# A minibinder for a glycosyltransferase family 1 protein

Target sequence: MRRHFMICVDNRGYESSLEARKLYEVLIDRVAEKHHQIRVIDESGEDYLYPEKFFAPVRLPHSTKEKLELVTA

Starting binder: GLELSDEEIEEKIKKYAKEIKELEKENLDPKDIKELKNFLELVKELRNGGFRDSPADYQQREAVKYLIKLGKLIEKFKRKAKRKKLAALLANQ

The two are predicted to dock like this:
């Protein structure tokens, strides 16, 4: 139920799928983790694998996370 | 829905590789072409490369999923190329 967000810090090679400095929802994918990939709901609204290095962790207040969960579609 | 035979996947890889080559002849931003190539390479990796230690059904489903994304991006960039051609023609009038 708890959703996880990270910030895109690099979008080179994926410029129509990711925007730099934008927050994205990320999903747990244990296979992807072993391959240095992260599963991200990108600009298409579907989830795809991207290099982990393109994303950085972010700390969000609880109220901010709740608002993001309401508007992500 | 997301299940394709190995032969069907290879056919789509070859088809999209050809379509990317045709799009390279268009007046598109090189970044758009690179993005298409990046997703095509990921499909190839899922079938033949670095994901070999993952479950076979994971590899198959992801390959099909990326082929769907790749097809959508190719159509998006075909429309972008057509709009650029039209805009250039109108600007020359």
């Amino acid at each position: 139920m708890r959703r996880h967000f990270m910030i895109c810090v690099d979008n080179r090679g994926y410029e129509s799928s990711l925007e730099a400095r934008k927050l994205y929802e990320v999903l747990i994918d244990r296979v992807a983790e072993k391959h240095h990939q992260i599963r991200v709901i990108d600009e298409s609204g579907e989830d795809y694998l991207y290099p982990e290095k393109f994303f950085a962790p972010v700390r969000l207040p609880h109220s901010t996370k709740e608002k993001l969960e309401l508007v992500t579609a | 829905g997301l299940e394709l035979s190995d032969e069907e996947i290879e056919e789509k890889i070859k088809k999209y590789a050809k379509e990317i080559k045709e799009l390279e002849k268009e007046n598109l931003d090189p970044k758009d072409i690179k993005e298409l190539k990046n997703f095509l390479e990921l499909v190839k990796e899922l079938r033949n490369g670095g994901f070999r230690d993952s479950p076979a059904d994971y590899q198959q489903r992801e390959a099909v999923k990326y082929l769907i994304k790749l097809g959508k991006l190719i159509e998006k960039f075909k429309r972008k190329a057509k709009r650029k051609k039209l805009a250039a023609l109108l600007a020359n009038q």

All structures and binding changes here are computed predictions, not experimental observations.

## The binder's N-terminus and helix 2

What does valine in place of the binder's Glu3 do? Predicted binding is essentially unchanged from the reference, meaning the best design so far, here the starting binder. Neither side chain keeps contact with the target from this terminal loop, and Glu3 stays.

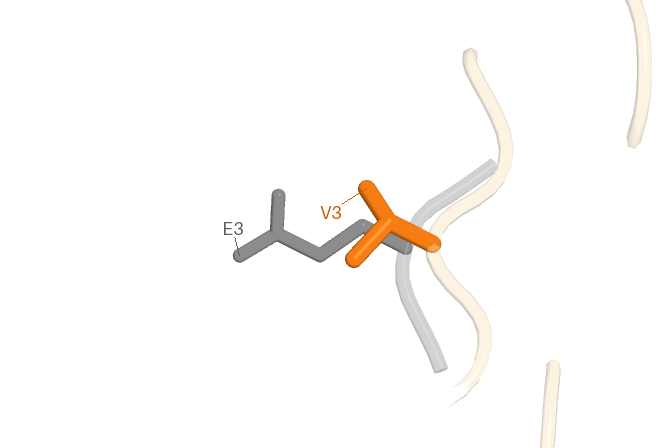
Valine in place of Glu3, with the old side chain gray and the new one orange; target residues, blue in these close-ups, are too distant to appear. Throughout, dashed lines are the polar contacts of just the one model drawn; only those that persist from model to model count as bonds in the text.

How does the binder fare with aspartate in place of Glu35, proline in place of Asp53 and tyrosine in place of Phe77? It is a far poorer predicted binder, with no reliable placement on the target. In the reference, Glu35 hydrogen-bonds to the target's Glu15–Ser17 loop, Asp53 bonds to target His35, and Phe77 rests against target Ser16. The shorter aspartate may fall short of that loop, but any of these changes could be responsible.

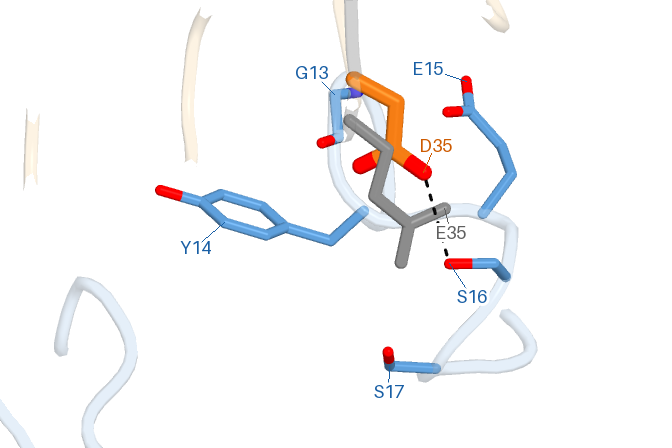
Aspartate in place of Glu35, beside target residues Gly13 to Ser17.

What about lysine in place of Glu35, alone? This is expected to hurt greatly, and again no dependable complex emerges. Lysine might seem a good partner for target Glu15. However, the glutamate's carboxylate bonds to the backbone of target Glu15, Ser16 and Ser17 and to the serine hydroxyls. Lysine cannot accept hydrogen bonds, which probably matters more than relieving the charge repulsion.

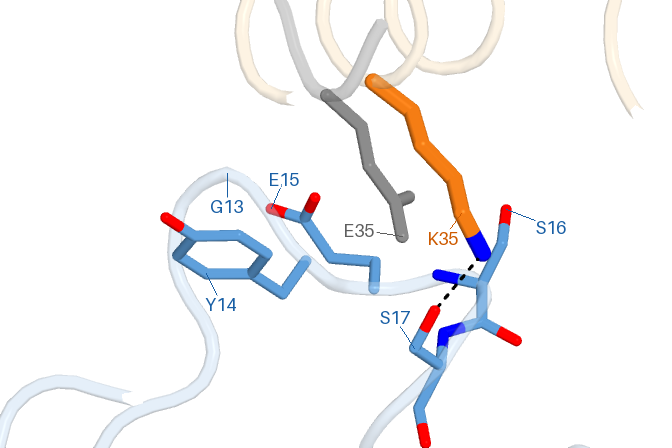
Lysine in place of Glu35, beside target residues Gly13 to Ser17.

## Helices 2 and 3 and the loop between them

What follows from arginine in place of Lys31, phenylalanine in place of Ser54 and methionine in place of Tyr58? The result is a poorer predicted binder. Arg31 lies against target Glu15 as lysine did. In the loop, Phe54 covers target Val31, Ala32, His35 and Leu49, where serine only grazed Val31. But Met58, in helix 3, lacks tyrosine's hydrogen bonds to target Asp29 and Arg39, and the binder's Phe51 and Tyr66 lose contact with Leu49. These losses may outweigh the new nonpolar contact.

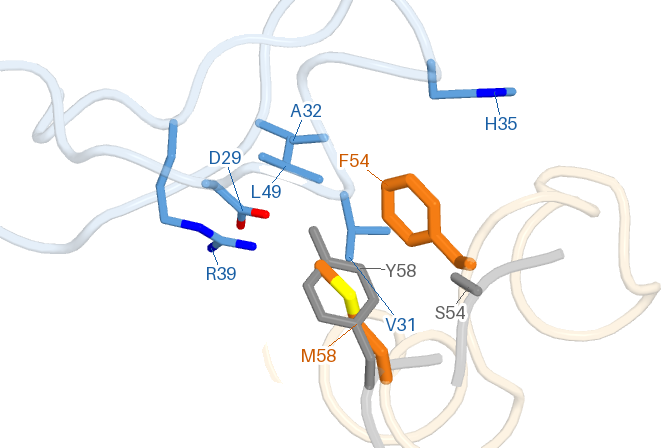
Methionine in place of Tyr58 and phenylalanine in place of Ser54, with target Asp29, Val31, Ala32, His35, Arg39 and Leu49.

How does methionine in place of Leu42, in helix 2, compare? It makes a better predicted binder and becomes the reference. Leucine brushed target Leu49, whereas methionine brushes target Gln37, and the binder's Tyr66 loses its side-chain contact with Leu49. A flexible, unbranched side chain may fit more easily here, though such light contacts do not explain the gain.

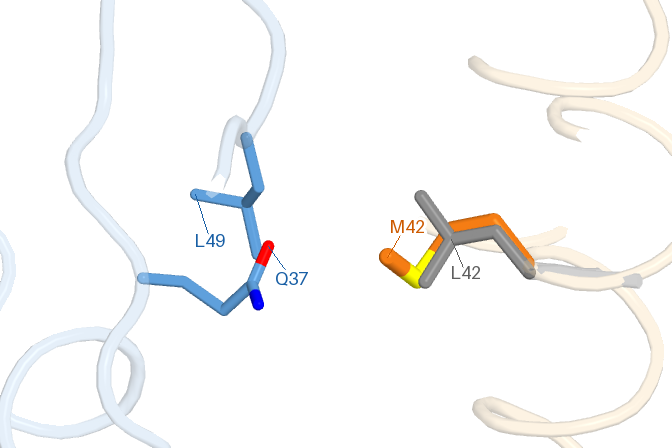
Methionine in place of Leu42, near target Gln37 and Leu49.

What is the effect of threonine in place of Glu62, in helix 3? It is expected to hurt. Glutamate forms a salt bridge with target Arg39, which the short, neutral threonine scarcely reaches. New contacts elsewhere, including a salt bridge from binder Lys65 to target Glu46, apparently fail to compensate, so Glu62 stays.

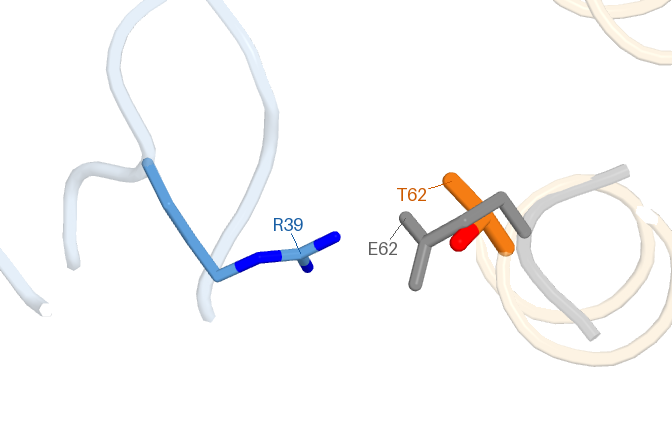
Threonine in place of Glu62, near target Arg39.

And arginine in place of Lys31, with glycine in place of Asn38 and methionine in place of Leu73? Together they give a poorer predicted binder. Positions 31 and 73 keep their contacts, but glycine gives up asparagine's hydrogen bond to the target's Gly13 backbone and its contact with Tyr14. Glycine also tends to destabilize helices, making it the likeliest cause, though it is not tested alone.

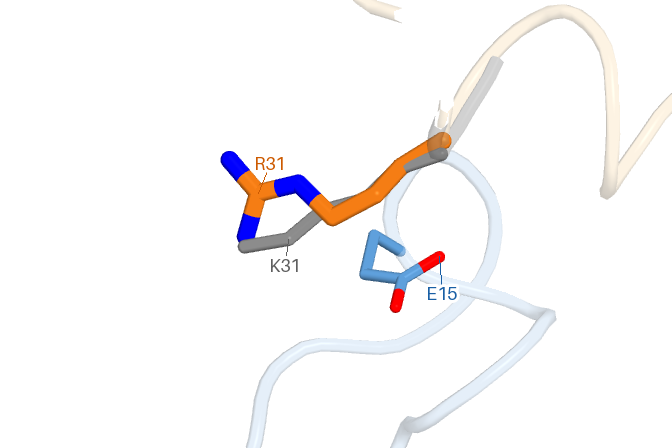
Arginine in place of Lys31, beside target Glu15.

## Helix 1 and the contacts around target Ser17 and Gln37

Does glutamate in place of Lys18 matter? It is expected neither to help nor to hurt. This helix 1 position makes no lasting contact with the target with either charge, and the reference keeps lysine.

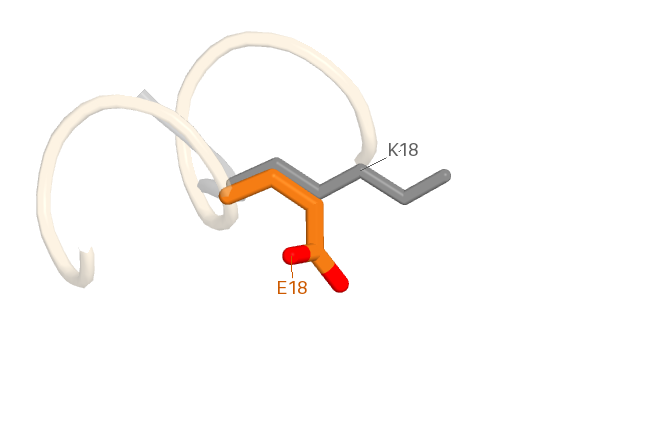
Glutamate in place of Lys18, with no target residue near enough to show.

What happens with arginine in place of Lys69, in helix 3? Predicted binding holds about level. Arginine retains the hydrogen bond to target Ser17 and the contact with Tyr48. The salt bridge to target Asp42 disappears, as does the contact between binder Phe39 and target Tyr50. Either long, basic side chain seems to serve, and Lys69 stays.

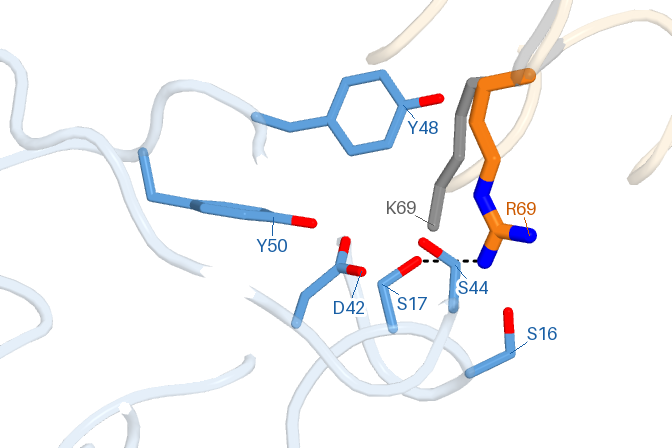
Arginine in place of Lys69, among target Ser16, Ser17, Asp42, Ser44, Tyr48 and Tyr50.

How does the design respond to leucine in place of Met42, aspartate in place of Leu73 and asparagine in place of Phe77? It is a much poorer predicted binder, and its position on the target becomes uncertain. Leu42 undoes the earlier gain, but the starting design had it and still formed a modelled complex. That points toward the helix 3 changes, where small polar groups replace hydrophobic ones near target Ser16 and Ser17, possibly unsettling the binder's own fold.

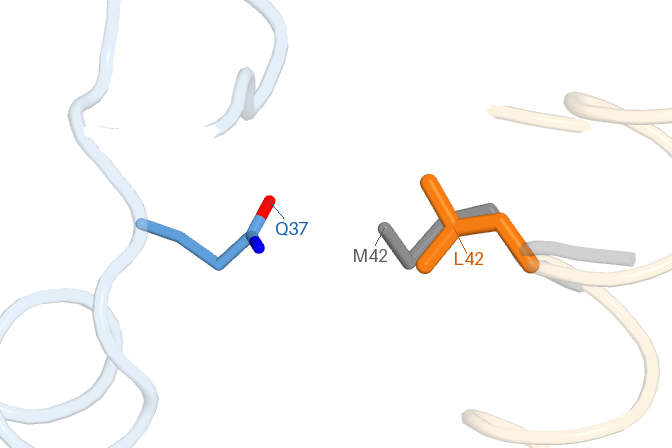
Leucine in place of Met42, near target Gln37, with the variant overlaid on the earlier design's pose.

What of lysine in place of Met42? The two are comparable predicted binders. Lysine hydrogen-bonds to target Gln37, which methionine only skims, yet the bond brings no clear advantage. Both are long and unbranched, so shape may count for more than charge here. Met42 is carried forward.

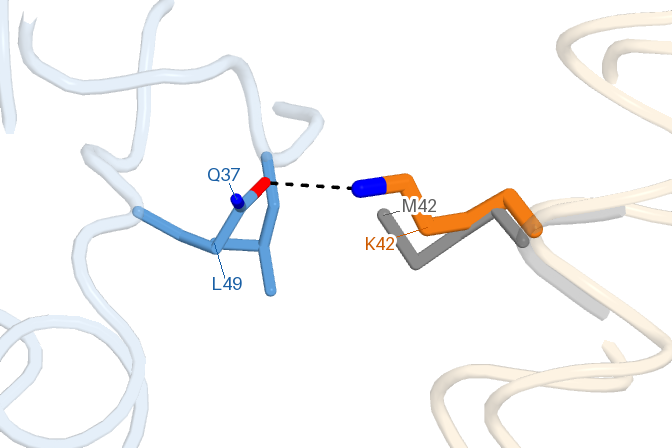
Lysine in place of Met42, near target Gln37 and Leu49.

## Around the target's tyrosines and Ser16

What comes of lysine in place of Leu2, histidine in place of Tyr66 and glutamate in place of Ile68? This combination is a better predicted binder and becomes the reference. His66, in helix 3, keeps tyrosine's contact with target Tyr48 and its hydrogen bond to the Leu49 backbone, and also nestles against Leu49. Binder Phe51 gains contact with target Val31, while Tyr58 loses its bond to target Arg39. The smaller ring may fit better, but the new charges at positions 2 and 68, neither in contact with the target, could also contribute.

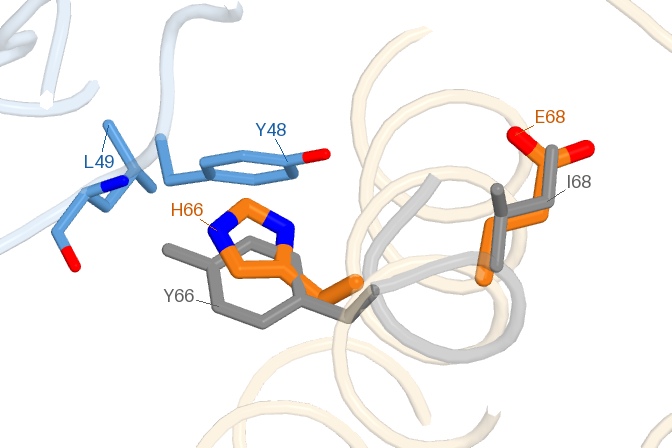
Histidine in place of Tyr66 and glutamate in place of Ile68, with target Tyr48 and Leu49.

How do isoleucine in place of Phe39, histidine in place of Leu73 and tyrosine in place of Phe77 perform together? They are expected to hurt. Phe39, in helix 2, lies against target Tyr14 and Tyr50, and isoleucine holds neither. His73 stays in light contact with the target's serines, while Tyr77 loosens from Ser16. Losing the aromatic contacts is a plausible cause, despite new hydrogen bonds from binder Tyr58 and Lys69, but no change is isolated.

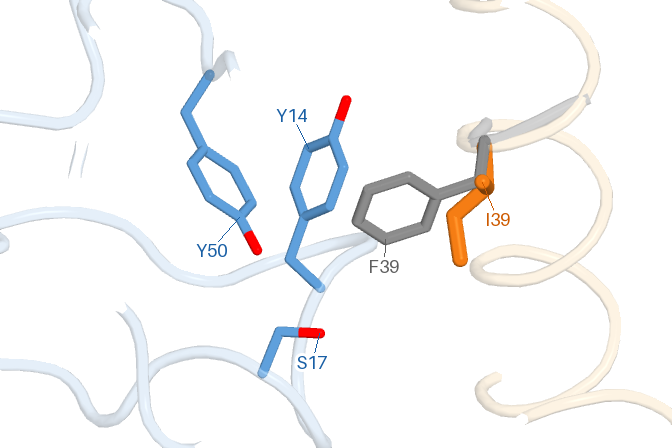
Isoleucine in place of Phe39, with target Tyr14, Ser17 and Tyr50.

What does methionine in place of Phe77 do by itself? Predicted binding hardly shifts, although the contact with target Ser16 vanishes. That contact therefore seems dispensable, at least when the replacement is hydrophobic. The reference retains Phe77.

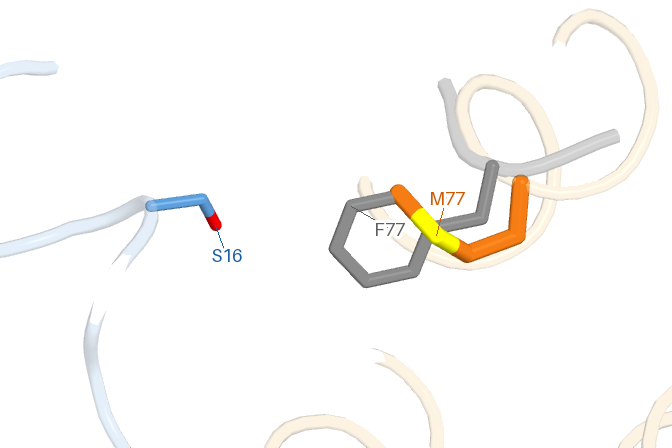
Methionine in place of Phe77, near target Ser16.

## Around target Val31, Arg39 and Leu49

What is the outcome of isoleucine in place of Pro55? This loop variant is a poorer predicted binder. Proline's faint contact with target Val31 goes, as does that of binder Met42 with target Leu49, although Tyr58 regains its bond to target Arg39. Proline's rigid ring may help shape the loop, which would matter more than its own contact.

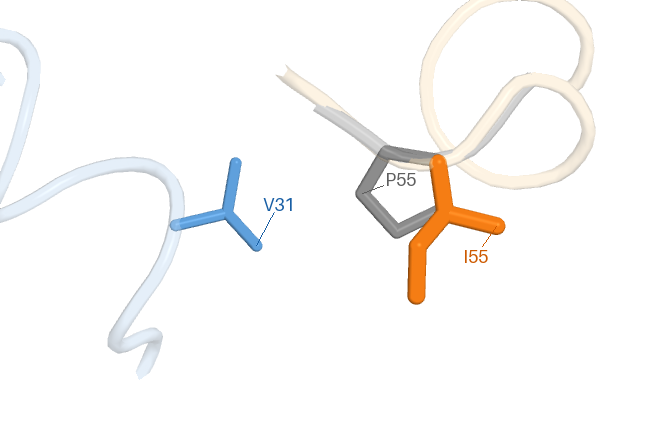
Isoleucine in place of Pro55, near target Val31.

What about aspartate in place of Glu62, arginine in place of Leu73 and aspartate in place of Phe77? They are expected to hurt badly. Asp62 preserves the salt bridge to target Arg39 and adds contact with Leu49, while Arg73 still grazes the target's serines. Asp77 loses contact with Ser16, but so did methionine, without penalty. The contacts leave this drop unexplained; charges may be poorly tolerated at these formerly hydrophobic helix 3 positions.

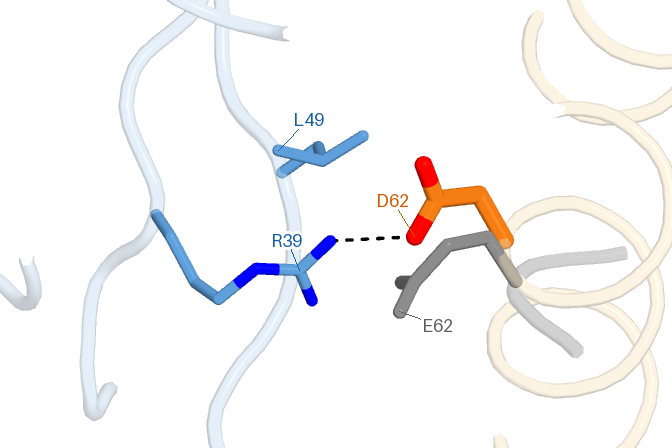
Aspartate in place of Glu62, with target Arg39 and Leu49.

Does phenylalanine in place of Leu46, in helix 2, make a difference? Predicted binding remains much the same. The ring makes fuller contact with target Leu49, but binder Met42 loses its contacts with target Gln37 and Leu49. One contact seems to be traded for another, and Leu46 stays.

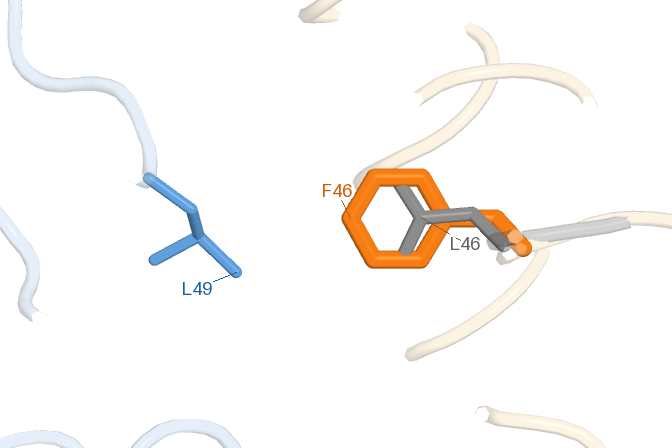
Phenylalanine in place of Leu46, beside target Leu49.

## What this target wants from a binder

The best design overall has lysine in place of Leu2, methionine in place of Leu42, histidine in place of Tyr66 and glutamate in place of Ile68. It is a far better predicted binder than the start, with a confidently modelled interface.

Final binder: GKELSDEEIEEKIKKYAKEIKELEKENLDPKDIKELKNFLEMVKELRNGGFRDSPADYQQREAVKHLEKLGKLIEKFKRKAKRKKLAALLANQ

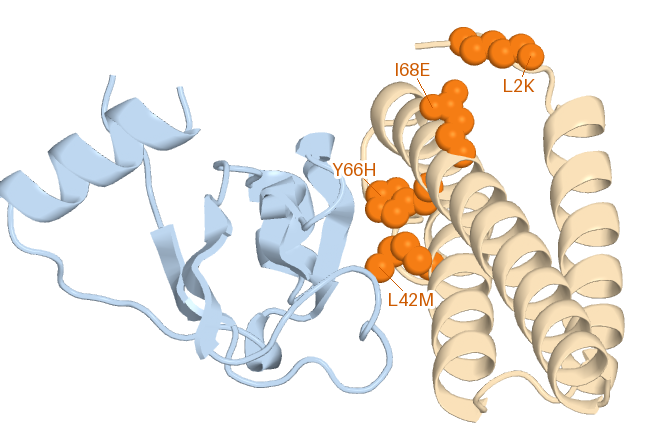
The final complex, with the target pale blue, the binder pale orange and side chains that differ from the start as orange spheres.

The predictions favor glutamate at binder position 35, bonding to the target's Glu15–Ser17 loop, and an acid at 62, paired with target Arg39. They also favor a long, unbranched side chain at 42, proline at 55, and lysine or arginine at 69.

With less certainty, since the changes came in groups, they favor Asn38 against the target's Gly13 backbone, aromatic Phe39 against its Tyr14 and Tyr50, Tyr58 bonding to its Asp29, and His66 beside its Tyr48 and Leu49. Binder Phe51 and Lys65, never varied, contribute a nonpolar surface and a salt bridge to target Asp47, respectively.

The predictions argue against reversing the charge at binder position 35, removing it at 62, or, more tentatively, making 73 and 77 polar. Extra contacts alone are not expected to help when they displace existing ones.